# Minibinder variants against a Streptococcus helix-turn-helix transcriptional regulator

The target is a helix-turn-helix transcriptional regulator from Streptococcus.

Target sequence: MTQENSLQHYISLRVRQLRLEKGISQEKLSEMADLSTKYIHNVENQHYNLKIQSLEKIMSALEVTPKEFFNFSSFDTENLLTLTDQLSSLPLDVQEQLTKAFITIVKQYDKK

Starting binder sequence: DDSFLNEEFVVDESGLSPEGRREVRRLLRLQEIMLLQFRAQQAMIKQLVAEDDDPEAARRLLREFRRGARAELRALRARIAAVAA

Co-folded model of the target and the binder:
């Protein structure tokens, strides 16, 4: 559990989120994406390393583009906007320190 | 091509009211966050690309992601320019 692939975790959560927003079952999404009946179940439970071609079928069935699928803002947009407003009320040196911390976190994901 | 992530975007604040300047600065901070998000999202996609054995699907996925990201950035920059006008 503590050694889960963060990418696989993101994909599982995002597929579940988008599927539930459309009000469809795991089996129905599998059917819509032309995948095996249990495919979405296994994706959402992190049993598969997903191939890009399969992910494209899932995104097409969910009617989302890659940008919409890999979209951090649909997850945290309101919180990020609120954070930005609160940051703008702080002294500039504090704003710089917090921005640098965020960049450090991003670099951990971008080092490959 | 992800060169759009490194493009400079400069706004002249000298003619803005205090309220206008605050709004422009708020939107510029949003742009900074948006660009960091795009870099993180692209890094996740590059991880998928590196592990996949279908190079055309990989290139297509990354291309479509960048197209969407570029469109969102342009829309935000248009908002900033409108406030600064």

All structures and binding effects described here are computed, and none has been measured.

Candidate 1. A43E with F65H is a predicted loss for binding, so the starting binder remains the working design. Position 43, in the binder's first helix, makes no lasting target contact as alanine or glutamate. Phe65, in the second helix, rests against the target's Pro66, Lys67 and Phe70, while histidine reaches only Pro66 and Lys67. The smaller, more polar ring is the likelier cause, though the two swaps are not separated.

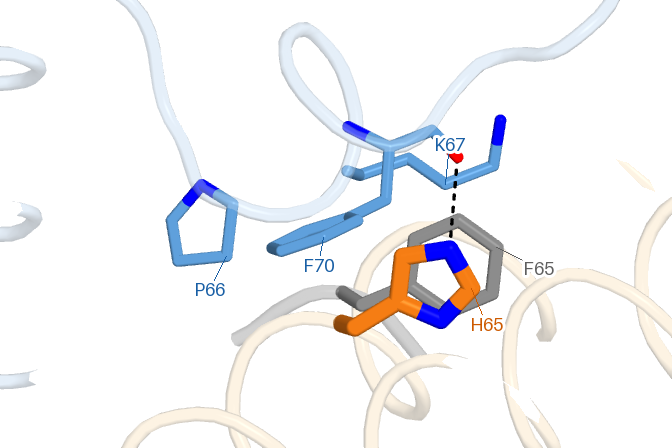
F65H beside the target's Pro66, Lys67 and Phe70, with the old side chain in gray, the new one in orange and target residues in blue. Only one of the repeated predictions is pictured each time, with dashes for its possible hydrogen bonds; only those that persist from model to model count as bonds in the text.

Candidate 2. Carrying F65M, the binder is predicted to bind far worse than the working design. With Phe65 gone from its place against the target's Pro66, Lys67 and Phe70, the binder can no longer be positioned reliably, so there are no new contacts to read. Methionine is hydrophobic but flexible and has no ring, which suggests that greasiness alone is not enough here.

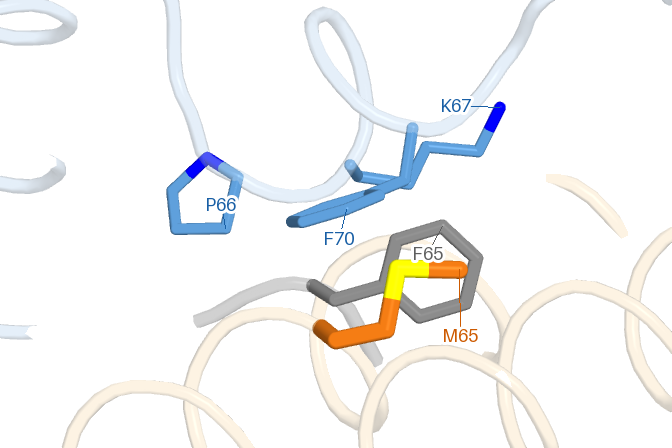
F65M, shown with the target's Pro66, Lys67 and Phe70.

Candidate 3. The swaps here are R26Y and F65I: modelled binding worsens sharply. Again the binder's placement is uncertain. Its Arg26, in the first helix, only grazes the target's Asp85 in the working design, whereas Phe65 is well engaged. Trading that flat ring for a branched isoleucine probably does most of the damage, although a contribution from the tyrosine cannot be excluded.

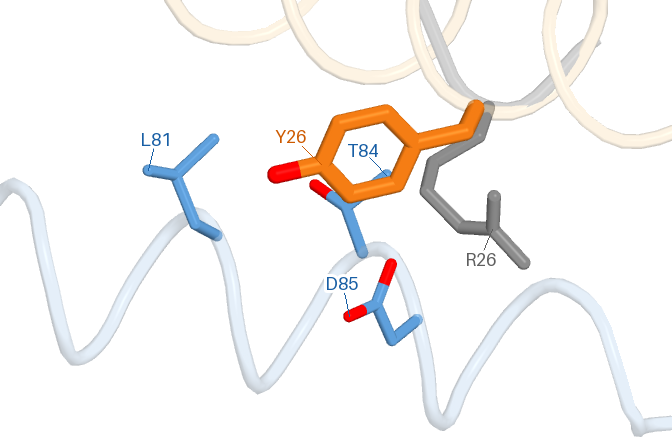
R26Y near the target's Leu81, Thr84 and Asp85, with the variant laid onto the earlier design's pose.

Candidate 4. According to the prediction, the variant with L30F and Q37F binds much like the working design, and neither swap is kept. Both sit in the binder's first helix. Leu30 touches the target's Leu81, and phenylalanine there adds Thr77 and Leu80. Gln37 lies against the target's Phe72, and phenylalanine there adds Leu80 and Phe102. Meanwhile the binder's Leu48 loses the target's Phe70. The wider hydrophobic contact brings no net benefit.

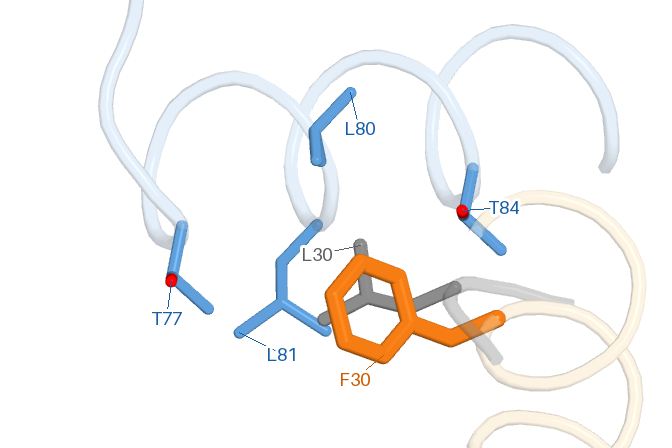
L30F with the target's Thr77, Leu80, Leu81 and Thr84.

Candidate 5. Variant A58L gives a loss in predicted affinity. Ala58, in the binder's second helix, just brushes the target's Ile52, yet the larger leucine finds no stable contact. The binder's Leu48 also parts from the target's Ile11 and Phe70, and its Leu61 from the target's Ile52. The added bulk seems to disturb how the neighboring side chains fit.

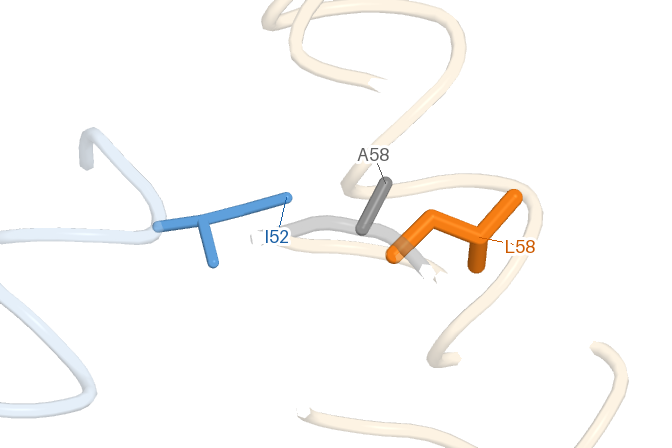
A58L next to the target's Ile52.

Candidate 6. D53W is a loss for binding in the model. Asp53, in the loop between the binder's helices, forms a salt bridge with the target's Lys51. Tryptophan has no charge to offer and only skims that lysine, and the binder's Leu48 loses the target's Phe70. A large ring is apparently a poor substitute for the charge pair.

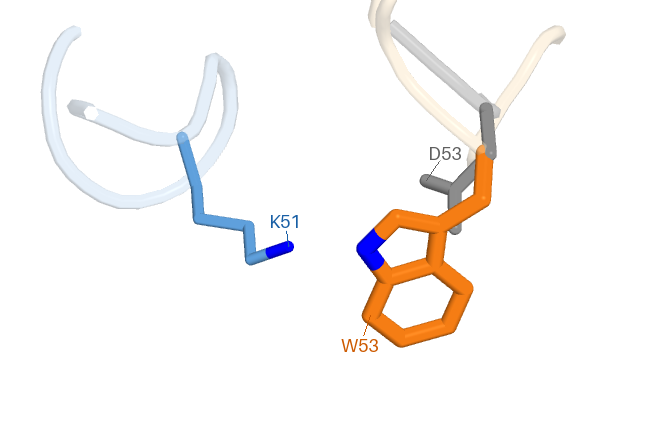
D53W next to the target's Lys51.

Candidate 7. Carrying L30Q and G68T, the binder is expected to bind worse than the working design. Glutamine at 30 gives up the leucine's contact with the target's Leu81. In the second helix, Gly68 hardly reaches the target's Lys67, while threonine meets both Lys67 and Thr65. Elsewhere the binder's Gln41 gains a hydrogen bond to the backbone of that lysine, and its Leu48 loses the target's Phe70. These mixed changes do not show which swap is responsible.

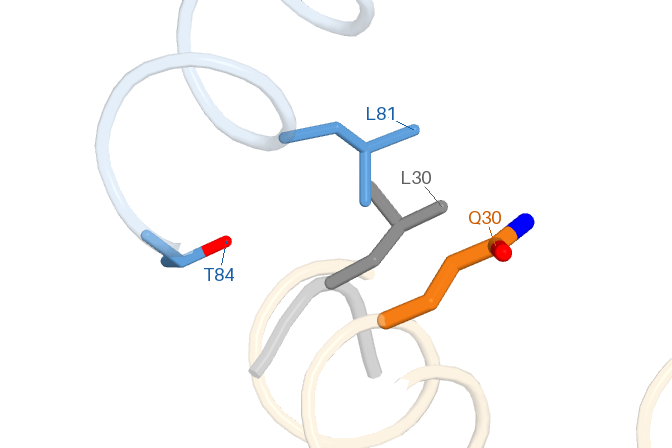
L30Q with the target's Leu81 and Thr84.

Candidate 8. The swap here is F65D: predicted binding worsens greatly, and the model cannot settle on a placement for the binder. Aspartate removes the ring that covers the target's Pro66, Lys67 and Phe70. A short, charged side chain is probably costly to bury on this largely nonpolar patch, even with a lysine nearby.

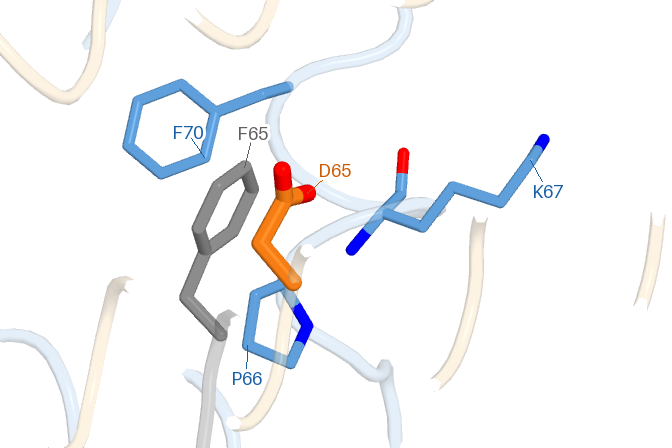
F65D, shown with the target's Pro66, Lys67 and Phe70.

Candidate 9. According to the prediction, the F65W variant binds better than the working design, and it takes over that role. Tryptophan keeps the contacts with the target's Pro66 and Lys67 but not with Phe70. The binder's Gln41 gains a hydrogen bond to that lysine, while its Leu48 loses the target's Ile11 and Phe70. Histidine at 65 touches the same residues as tryptophan, so the contacts alone do not explain the gain. The broader aromatic face may cover the proline and the lysine's carbon chain more fully.

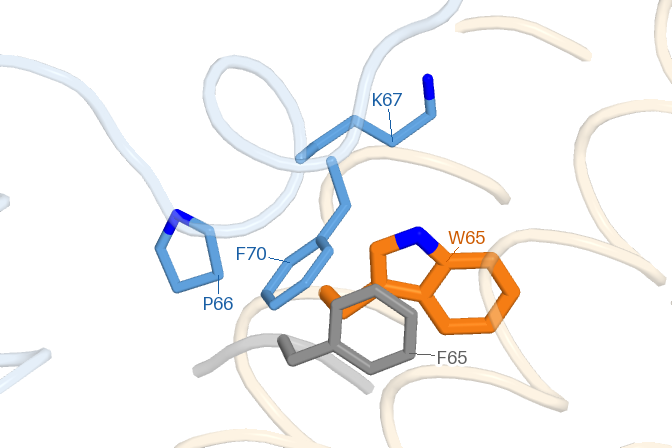
F65W, shown with the target's Pro66, Lys67 and Phe70.

Candidate 10. The variant with I45V and E51Q gives a gain in predicted affinity, and both swaps join F65W in the working design. In the first helix, valine at 45 touches the target's Phe70 as isoleucine does. Glu51 has no lasting contact, while glutamine lightly meets the target's Glu4 and Leu7. The binder's Leu48 regains the target's Ile11 and Phe70, though its Gln41 loses a hydrogen bond to the Phe70 backbone. The smaller valine may let Leu48 settle, or removing a negative charge near Glu4 may help.

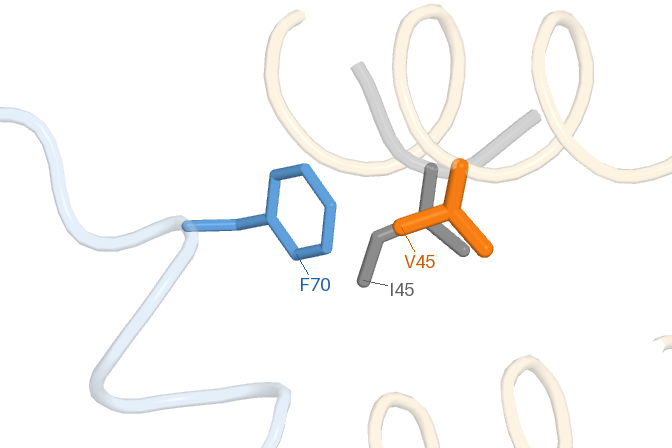
I45V next to the target's Phe70.

Candidate 11. M44G with E64Q is a computed loss for binding. Met44, in the binder's first helix, spans the target's Leu7, Tyr10, Phe70 and Phe72, and glycine leaves only a faint contact with Leu7. Position 64, in the second helix, stays against the target's Pro66 either way. The binder's Gln41 recovers its hydrogen bond to the Phe70 backbone, but this does not compensate. The likely cause is the glycine, which uncovers a hydrophobic patch and also tends to destabilize helices.

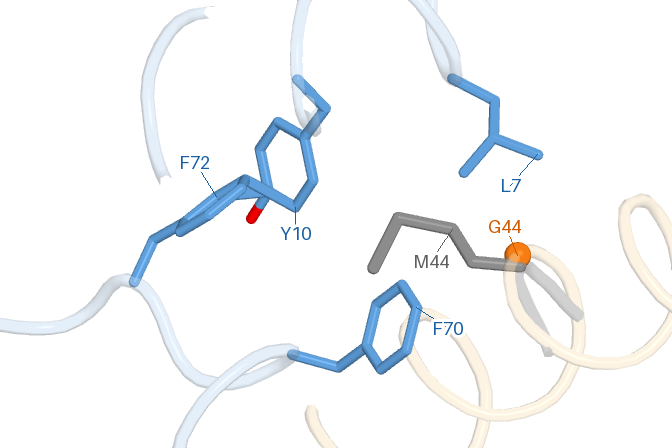
M44G among the target's Leu7, Tyr10, Phe70 and Phe72.

Candidate 12. Carrying L30Q and Q51E, the binder is predicted to bind about as well as the working design, which stays unchanged. Leu30 by now contacts the target's Thr77, Glu78 and Leu81, whereas glutamine only grazes Leu81. Glutamate at 51 sits close to the like charge of the target's Glu4. The binder's Arg26 and Arg29 lose salt bridges to the target's Glu78 and Asp85. New contacts may offset these costs, among them a hydrogen bond from the binder's Trp65 to the backbone of the target's Phe70.

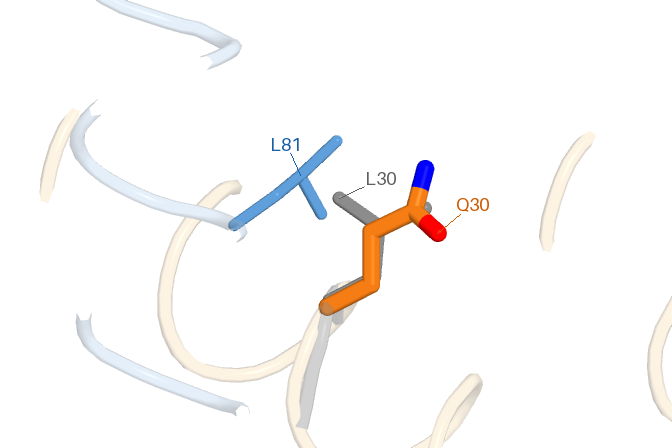
L30Q near the target's Leu81, with the old binder laid onto the new pose.

Candidate 13. The swaps here are L30Q and A40I: modelled binding roughly holds, and neither is adopted. Glutamine at 30 again keeps only a light touch on the target's Leu81, and the binder's Arg26 and Arg79 lose their salt bridges to the target's Glu78. Position 40, in the first helix, lies against the target's Phe72 as either alanine or isoleucine. The lost contacts may matter little, or the isoleucine may make up for them.

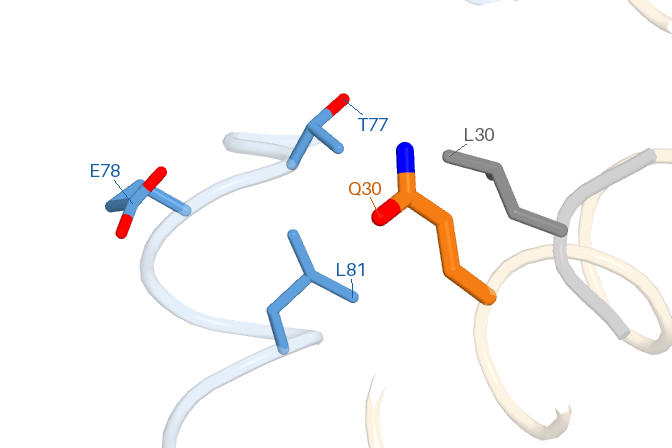
L30Q with the target's Thr77, Glu78 and Leu81.

Candidate 14. According to the prediction, the variant with L30Q and Q41E binds better than the working design, and both swaps are carried forward. Gln41, in the first helix, hydrogen-bonds to the target's Lys67 and lies against Phe70 and Phe72. Glutamate keeps those ring contacts, makes a salt bridge with Lys67, reaches the target's Asn71 and hydrogen-bonds to the Phe72 backbone. The binder's Leu61 now meets Phe70, and its Trp65 hydrogen-bonds to that residue's backbone. Position 30 comes away from the target, and the salt bridges to the target's Glu78 are lost. Since no earlier pairing with L30Q helps, the new charge pair is the probable source of the gain, though Q41E is not tested alone.

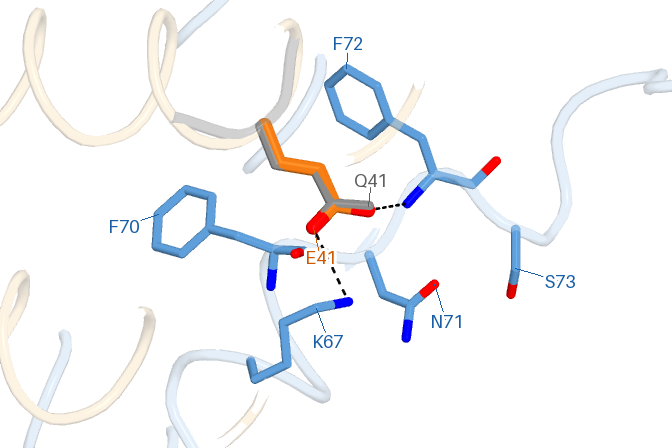
Q41E with the target's Lys67, Phe70, Asn71, Phe72 and Ser73, with the old binder laid onto the new pose.

Candidate 15. The variant with M44H and Q47F gives a loss in predicted affinity. Histidine at 44 keeps the methionine's partners and adds the target's Ser6. Gln47, also in the first helix, touches the target's Leu7, and phenylalanine extends this to Gln3 and Glu4. However, the binder shifts on the target, and its Leu61 loses the target's Phe70. That shift, or a polar ring on a hydrophobic patch, may outweigh the added contacts.

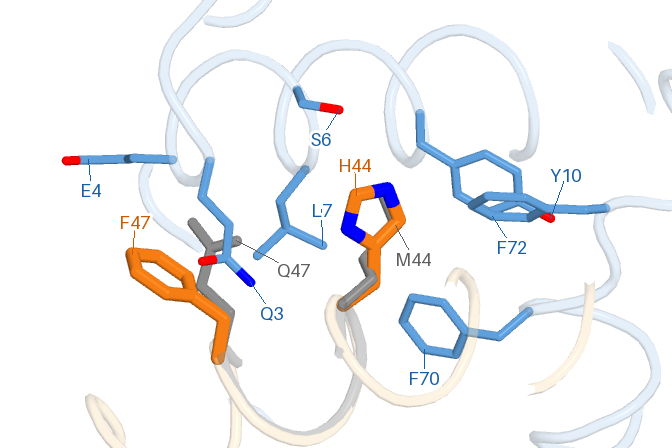
M44H and Q47F near the target's Gln3, Glu4, Ser6, Leu7, Tyr10, Phe70 and Phe72, with the old binder laid onto the new pose.

Candidate 16. D54T with W65L is a predicted loss for binding. In the binder's loop, Asp54 hydrogen-bonds to the target's Gln53, which threonine merely touches. Leucine at 65 keeps the target's Lys67 but gives up Pro66 and the hydrogen bond to the Phe70 backbone. The binder's Leu48 and Leu61 also leave Phe70, and its Asp53 loses the salt bridge to the target's Lys51. The result fits a need for an aromatic ring at 65, but the loop swap may share the blame.

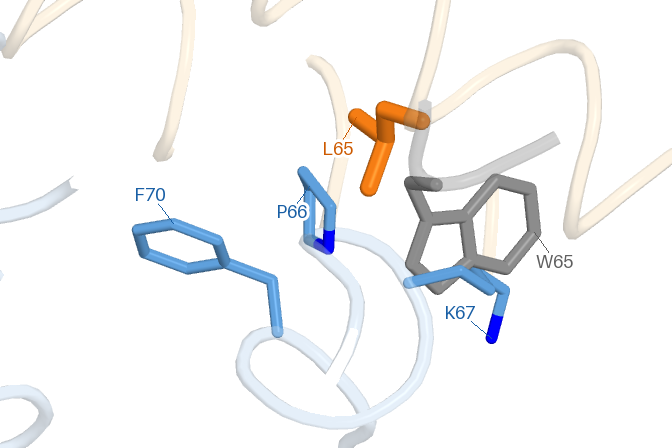
W65L, shown with the target's Pro66, Lys67 and Phe70.

Candidate 17. Carrying L28Q, the binder is expected to bind much like the working design, and the swap is not kept. Neither leucine nor glutamine at this first-helix position makes lasting contact with the target, which probably explains why the change in polarity is tolerated.

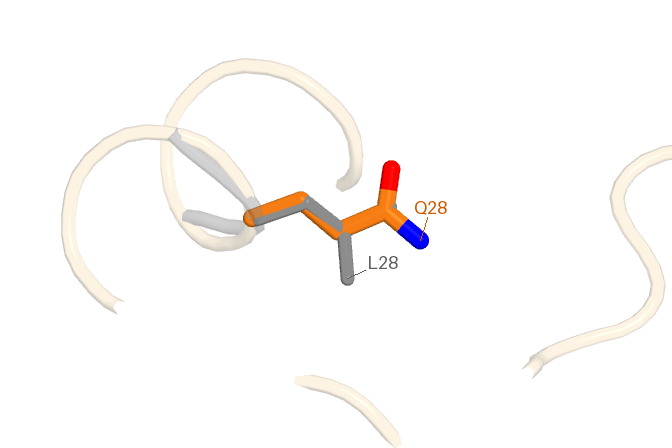
L28Q, with the old binder laid onto the new pose and no target residue close enough to draw.

Candidate 18. The swaps here are D52R and D53E, both in the binder's loop: computed binding worsens. Asp52 lies against the target's Ile52 and hydrogen-bonds to its backbone. Arginine still touches Ile52 but bonds to the backbone of the target's Leu50 instead. Glutamate at 53 keeps the negative charge yet loses the salt bridge to the target's Lys51, and the binder's Leu61 parts from Ile52. The loop seems to suit short acidic side chains, though the two effects cannot be separated.

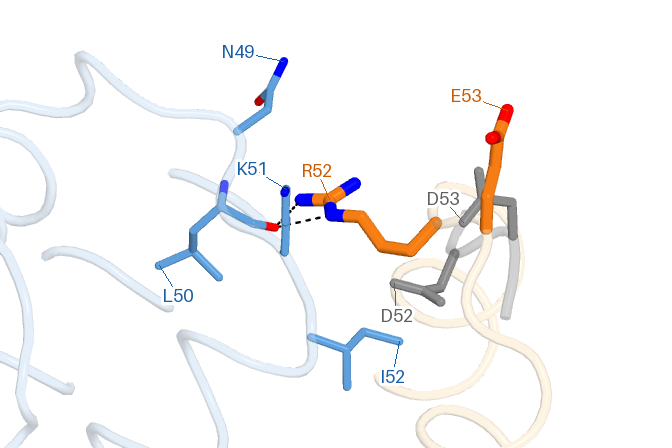
D52R and D53E with the target's Asn49, Leu50, Lys51 and Ile52.

The best design overall is candidate 14, which carries L30Q, Q41E, I45V, E51Q and F65W. It is predicted to bind far better than the starting binder, and its interface is modelled with confidence.

Final binder sequence: DDSFLNEEFVVDESGLSPEGRREVRRLLRQQEIMLLQFRAEQAMVKQLVAQDDDPEAARRLLREWRRGARAELRALRARIAAVAA

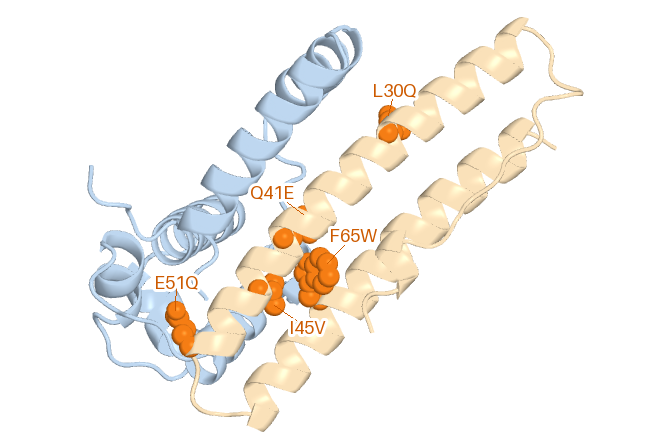
The whole final complex, with the target in pale blue, the binder in pale orange and the side chains that differ from the start as orange spheres.

The predictions favor a binder that covers the target's Pro66 and Lys67 with a large aromatic side chain at position 65, tryptophan ahead of phenylalanine. Nonpolar side chains at binder positions 44, 45, 48 and 61 cover the patch formed by the target's Leu7, Tyr10, Ile52, Phe70 and Phe72. Acidic residues surround this core: the binder's Glu41 and Glu72 pair with the target's Lys67, and its Asp52, Asp53 and Asp54 engage the target's Ile52 backbone, Lys51 and Gln53, respectively. Support for the binder's Glu41, Val45 and Gln51 comes only from paired swaps.

The predictions disfavor histidine or a nonaromatic residue at binder position 65, leucine in place of the small Ala58, and loss of the salt bridge at 53. Paired swaps also argue against glycine or histidine at 44. Position 28 tolerates glutamine and position 30 appears to, while extra aromatic contact from 30 and 37 brings no predicted gain.